Q: What is the target, and how does the starting design sit on it?

The target, a bacterial SCP2 sterol-binding domain-containing protein: MAEGELSPQEIMDRIPAAFQPEKAQGVTAIFQWDISGPTGGHWYVEIKDGTCEVHDGDAASPNITLTLGDENFVKLLSGRLDGTMAFMTGKLKIKGDMGLAMKLQQLFRISA

The starting design, a 64-residue minibinder: EKYTKEDLKQLEKSEREMRKMMIEDFKNPEKYSVSLEELDEFYKNQLKKFEELRKEMIESIESQ

Structure prediction before any mutation:
Amino acid sequence: MAEGELSPQEIMDRIPAAFQPEKAQGVTAIFQWDISGPTGGHWYVEIKDGTCEVHDGDAASPNITLTLGDENFVKLLSGRLDGTMAFMTGKLKIKGDMGLAMKLQQLFRISA
Amino acid sequence: EKYTKEDLKQLEKSEREMRKMMIEDFKNPEKYSVSLEELDEFYKNQLKKFEELRKEMIESIESQ
């Protein structure tokens, strides 16, 4: 039962509104999100010159790919799952530029 | 208890993955939007967190 919880698609729809352009100066990056599970999907988030766009599917050359289950994705983006803990325990798989992963929590407003 | 031997193996795998990514990041730090100092501090903090969690897991497993 959803307890007011957003689906991965709903989260992705809201990513541009959660984006903090003042924290993204000098950031040019494509974040590939490969979300497994029944509400999962593939999206990529492109950040360039203080703007943020979300696209369905797979980017040709993402700077970083984040792979996790749909329930864990929802927890991560709602602040209920710590990203470092998720990575250390294998719930979150990361390929590519780990330095970009550190910027994620600065780039997007996450409500806990 | 809370942690298993499989959890510890996963933690060790995750740490090896991070160290591999760390090596790649330090090859070309100017390529990313972070400074070398920021990158170094990030990885030092992550490695410290791995050690703290490893200690917790080992204590949990040994208490079983």
């Amino acid at each position: 039962m959803a307890e007011g919880e957003l689906s991965p698609q709903e989260i992705m729809d809201r990513i541009p509104a959660a984006f903090q352009p003042e924290k993204a100066q000098g950031v040019t990056a494509i974040f590939q999100w490969d979300i497994s599970g029944p509400t999962g999907g593939h999206w990529y988030v492109e950040i360039k010159d203080g703007t943020c766009e979300v696209h369905d599917g797979d980017a040709a050359s993402p700077n970083i790919t984040l792979t996790l289950g749909d329930e864990n994705f929802v927890k991560l983006l709602s602040g209920r799952l710590d990203g470092t803990m998720a990575f250390m325990t294998g719930k979150l798989k990361i390929k590519g530029d780990m330095g970009l992963a550190m910027k994620l929590q600065q780039l997007f407003r996450i409500s806990a | 208890e809370k942690y298993t031997k499989e959890d510890l193996k996963q933690l060790e795998k995750s740490e090896r993955e991070m160290r591999k990514m760390m090596i790649e990041d330090f090859k070309n730090p100017e390529k990313y939007s972070v400074s070398l100092e920021e990158l170094d501090e990030f990885y030092k903090n992550q490695l410290k967190k791995f050690e703290e969690l490893r200690k917790e897991m080992i204590e949990s497993i040994e208490s079983q």

A: The structures are models, so every effect on binding is a prediction rather than a measurement. Two binder helices cover a greasy target patch around F87, M88, M98 and M102. The loop between them lies near target D97 and K103.

Q: What does S33G do? This binder loop serine only grazes target L100 and K103.

A: The predicted effect is positive, and the change is kept. Glycine just brushes K103, but binder K31 gains a salt bridge to target D97, while binder Y32 hydrogen-bonds to D97 and meets target L100. Glycine's flexibility probably lets its neighbors settle.

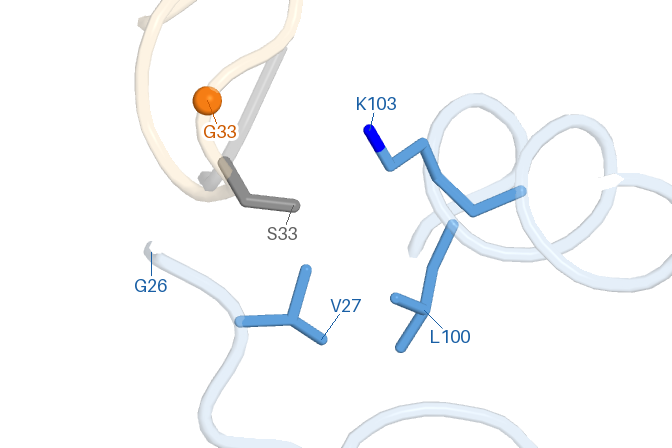
S33G near target G26, V27, L100 and K103, with the old side chain gray, the new one orange and target residues blue. Each close-up shows one of several predicted models, with close polar atoms joined by dashes; only those that persist from model to model count as bonds in the text.

Q: And L53E? This leucine in the binder's second helix rests on target M85 and M88.

A: The modelled interaction gets weaker. Glutamate reaches both methionines, but binder L11 and K49 lose M88. A charge probably sits poorly against these nonpolar side chains.

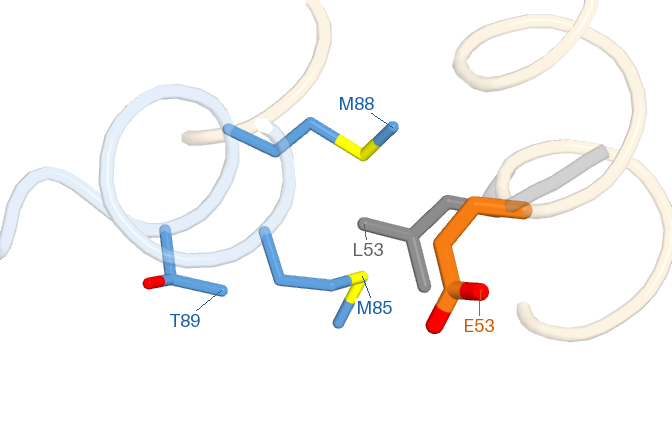
L53E beside target M85, M88 and T89.

Q: Binder S14, in the first helix, touches target M88 and hydrogen-bonds to the backbone of F87 and M88. What about S14F?

A: It brings a large predicted loss, with no reliable placement of the binder. Phenylalanine cannot make those hydrogen bonds and is probably too bulky for the space.

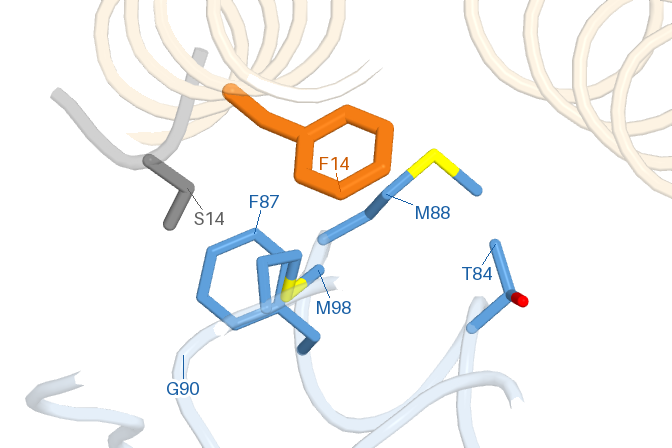
S14F with target T84, F87, M88, G90 and M98.

Q: What about V34L with F50I? Binder V34 in the loop touches target M102 and K103, and F50 in the second helix touches target F87 and M88.

A: The modelled interaction gets much weaker. L34 trades K103 for target G99, and I50 keeps only M88. Losing the ring against F87 may matter, but the changes cannot be separated.

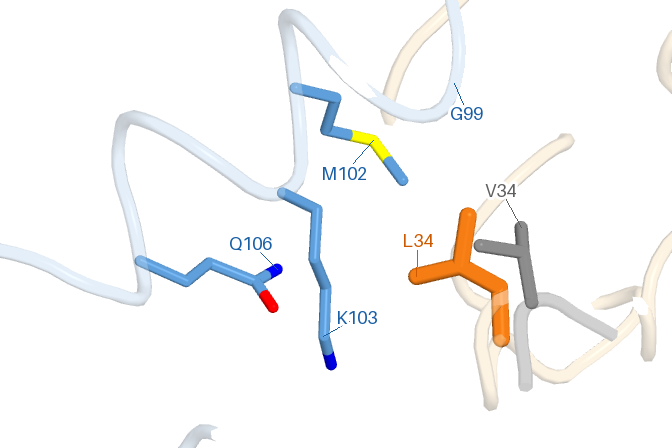
V34L near target G99, M102, K103 and Q106.

Q: Binder Q46, in the second helix, touches and hydrogen-bonds to target T84. How does Q46M fare?

A: It gives a predicted gain and carries forward. Methionine gives up the hydrogen bond but lies against both T84 and target F87. Extending the nonpolar contact seems worth more here.

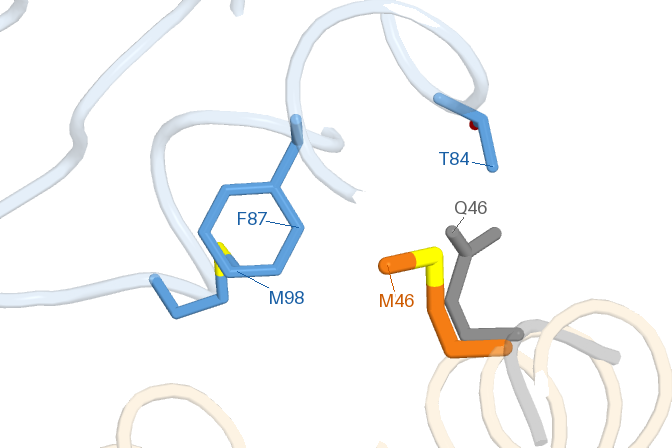
Q46M with target T84, F87 and M98.

Q: And Y32F? This binder loop tyrosine touches target A29, N63, D97 and L100, hydrogen-bonding to N63 and D97.

A: The predicted effect is neutral, so tyrosine stays. Phenylalanine loses the hydrogen bonds and A29 but keeps the other contacts, suggesting that the ring matters more than the hydroxyl.

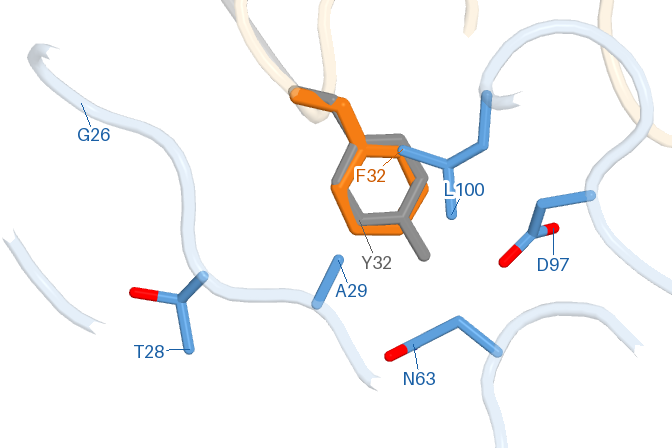
Y32F among target G26, T28, A29, N63, D97 and L100.

Q: What about D25S with K31Y? Binder D25, in the first helix, hydrogen-bonds to the target's G99 backbone and sits near the like charge of D97. Binder K31 forms a salt bridge with D97.

A: Predicted binding hardly moves, and neither is kept. S25 bonds to the backbone of target M98 and G99, and Y31 to that of target T28. Relief from repulsion may offset the lost salt bridge.

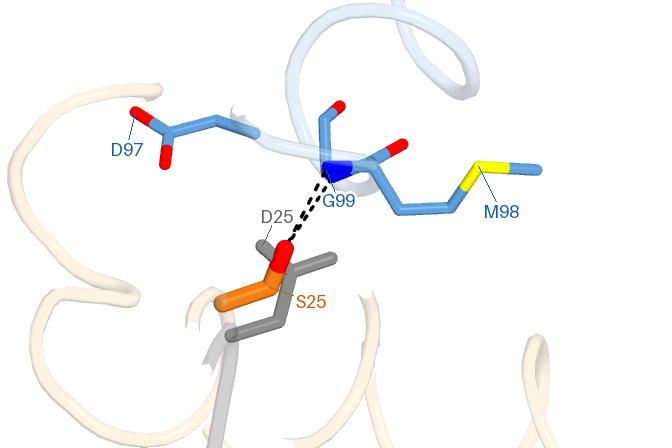
D25S beside target D97, M98 and G99.

Q: What happens with F50H, where the binder's ring lies on target F87 and M88?

A: The predicted effect is negative. Histidine keeps only M88, and binder K49 and L53 lose that residue, although K49 gains a salt bridge to target D82. A smaller, more polar ring probably covers this patch less well.

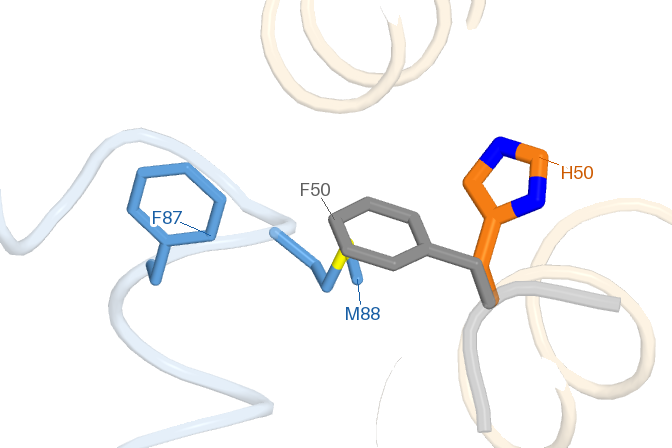
F50H with target F87 and M88.

Q: And E1S with M18F? Binder E1 has no lasting target contact, while M18 in the first helix touches target F87.

A: The modelled interaction gets stronger, and both join the best design so far. S1 stays clear of the target. F18 spans F87 and target M98, which binder M22 and D25 now also contact. The ring is the likelier cause, though neither change appears alone.

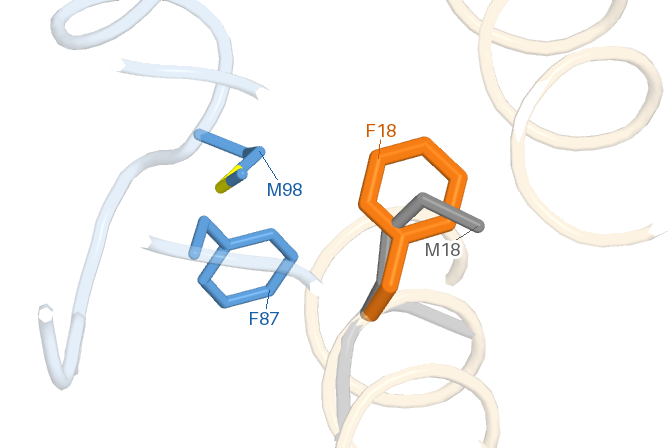
M18F with target F87 and M98.

Q: Binder F42, in the second helix, lies against target M98 and M102. What does F42W do?

A: There is no clear predicted gain or loss, so phenylalanine remains. Tryptophan touches the same methionines, suggesting room for a larger ring but no reward.

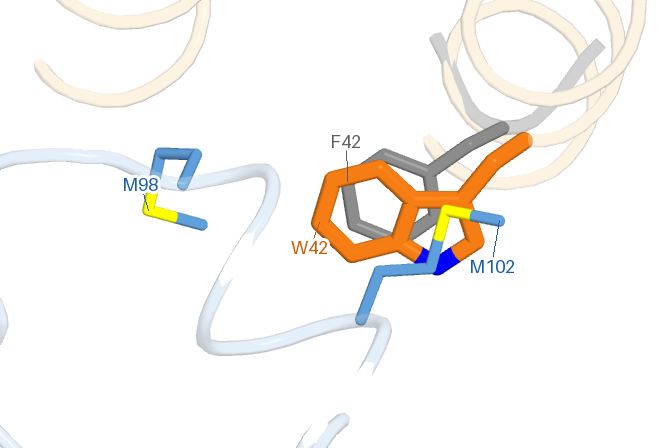
F42W beside target M98 and M102.

Q: How about F50N, at the binder position touching target F87 and M88?

A: That is a predicted loss. Asparagine keeps only M88, while binder M21 loses F87 and binder F18 shifts from target M98 to M88. Like isoleucine and histidine, it misses F87, suggesting that a large nonpolar ring holds this cluster together.

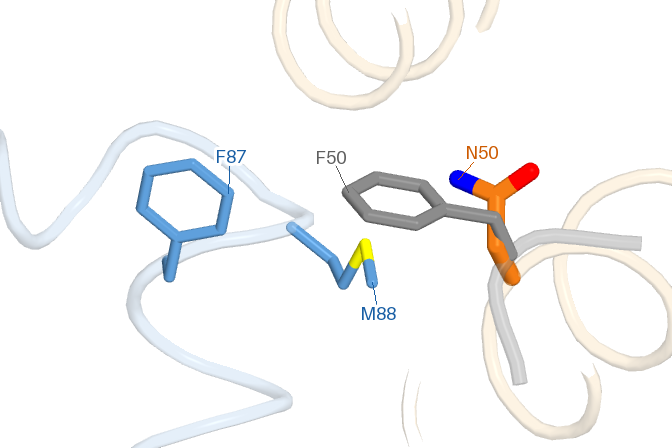
F50N with target F87 and M88.

Q: And F42R, replacing the binder ring on target M98 and M102?

A: The modelled interaction weakens. Arginine keeps M102 but loses M98. Since tryptophan is tolerated, charge or the missing ring is a likelier cause than size.

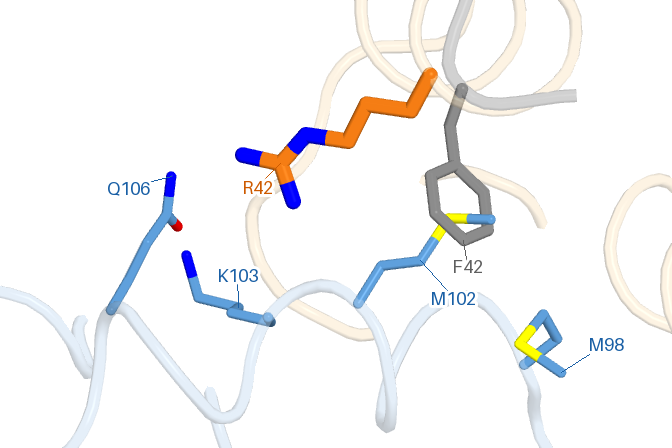
F42R near target M98, M102, K103 and Q106.

Q: What about Q10L with G33S? Binder Q10, in the first helix, touches target G90, and G33 in the loop skims target G26.

A: The predicted effect is strongly negative. L10 only grazes target M88 and T89, S33 meets target L100, and binder M22 loses target M98. Restoring serine plausibly undoes the earlier gain, but the leucine may contribute too.

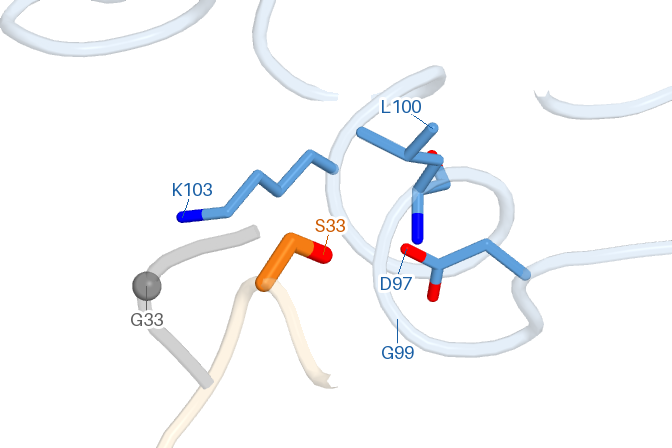
G33S near target D97, G99, L100 and K103, with the old binder laid onto the new pose.

Q: Binder E38, in the second helix, scarcely reaches target M102. What does E38T do?

A: The modelled interaction stays about level, and the change is dropped. Threonine sits against M102, while binder Y32 loses target A29. These shifts may be too peripheral to matter.

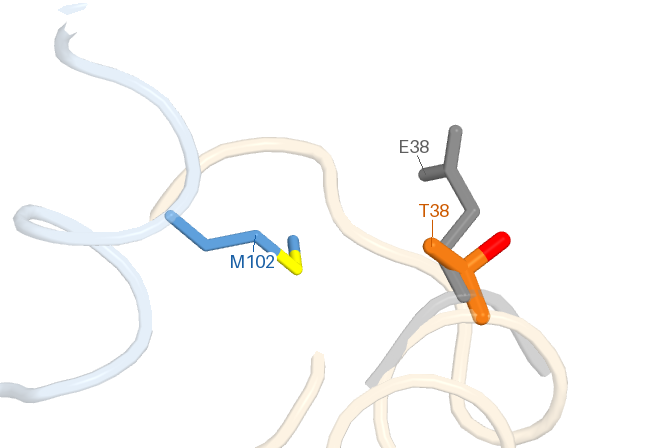
E38T beside target M102.

Q: And Y3M? This tyrosine near the binder's N-terminus just brushes target M85.

A: The predicted effect is negligible, so tyrosine stays. Methionine makes no stable target contact, and there was probably little to lose.

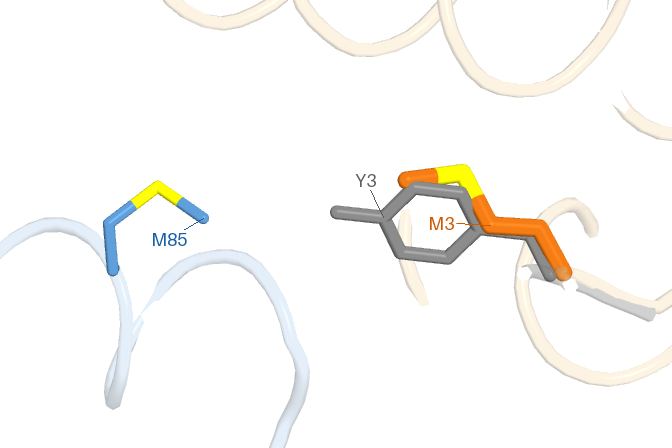
Y3M near target M85.

Q: What about L53Q, at the binder leucine on target M85 and M88?

A: Predicted binding is essentially unchanged, and leucine is retained. Glutamine touches both methionines. It closely resembles glutamate in shape, so the earlier loss probably reflects charge rather than polarity alone.

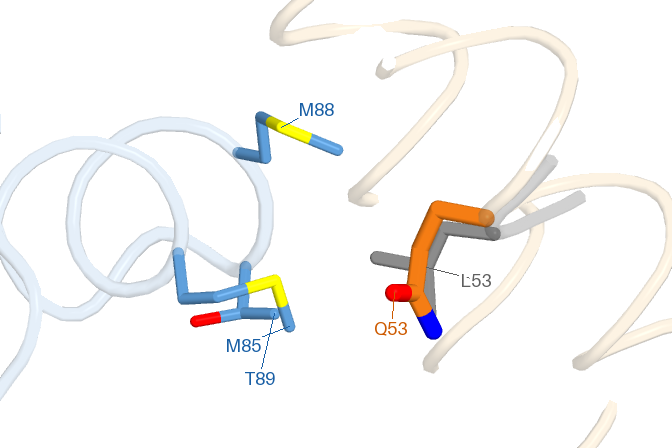
L53Q beside target M85, M88 and T89.

Q: Which design is best overall?

A: The one carrying E1S, M18F, S33G and Q46M. It shows a large predicted gain over the start, and its interface is modelled with confidence.

Its sequence: SKYTKEDLKQLEKSEREFRKMMIEDFKNPEKYGVSLEELDEFYKNMLKKFEELRKEMIESIESQ

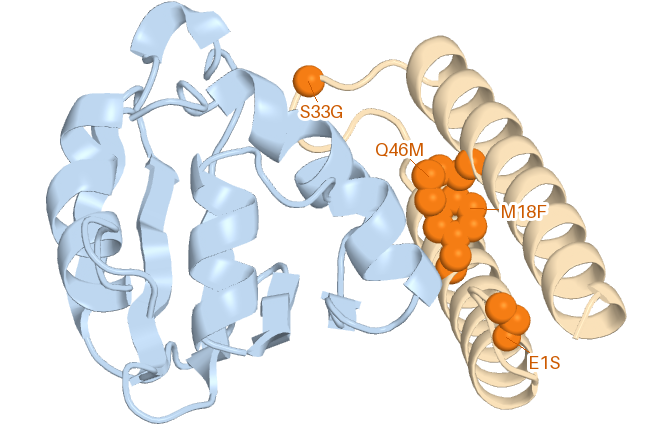
The final complex, with the target pale blue, the binder pale orange and side chains that differ from the start as orange spheres.

Q: What does this target want from a binder?

A: The predictions favor nonpolar cover over target F87, M88, M98 and M102. On the binder, that means phenylalanine at 50, an aromatic ring at 42, methionine at 46 and probably phenylalanine at 18, alongside M21 and M22. They also favor a small serine at 14, bonded to the target backbone, and glycine at 33, which appears to help K31 and Y32 reach target D97. Tyrosine or phenylalanine serves at 32, and leucine or glutamine at 53.

They disfavor bulk at 14, smaller polar residues at 50, and charges against the target's methionines, as with arginine at 42 or glutamate at 53.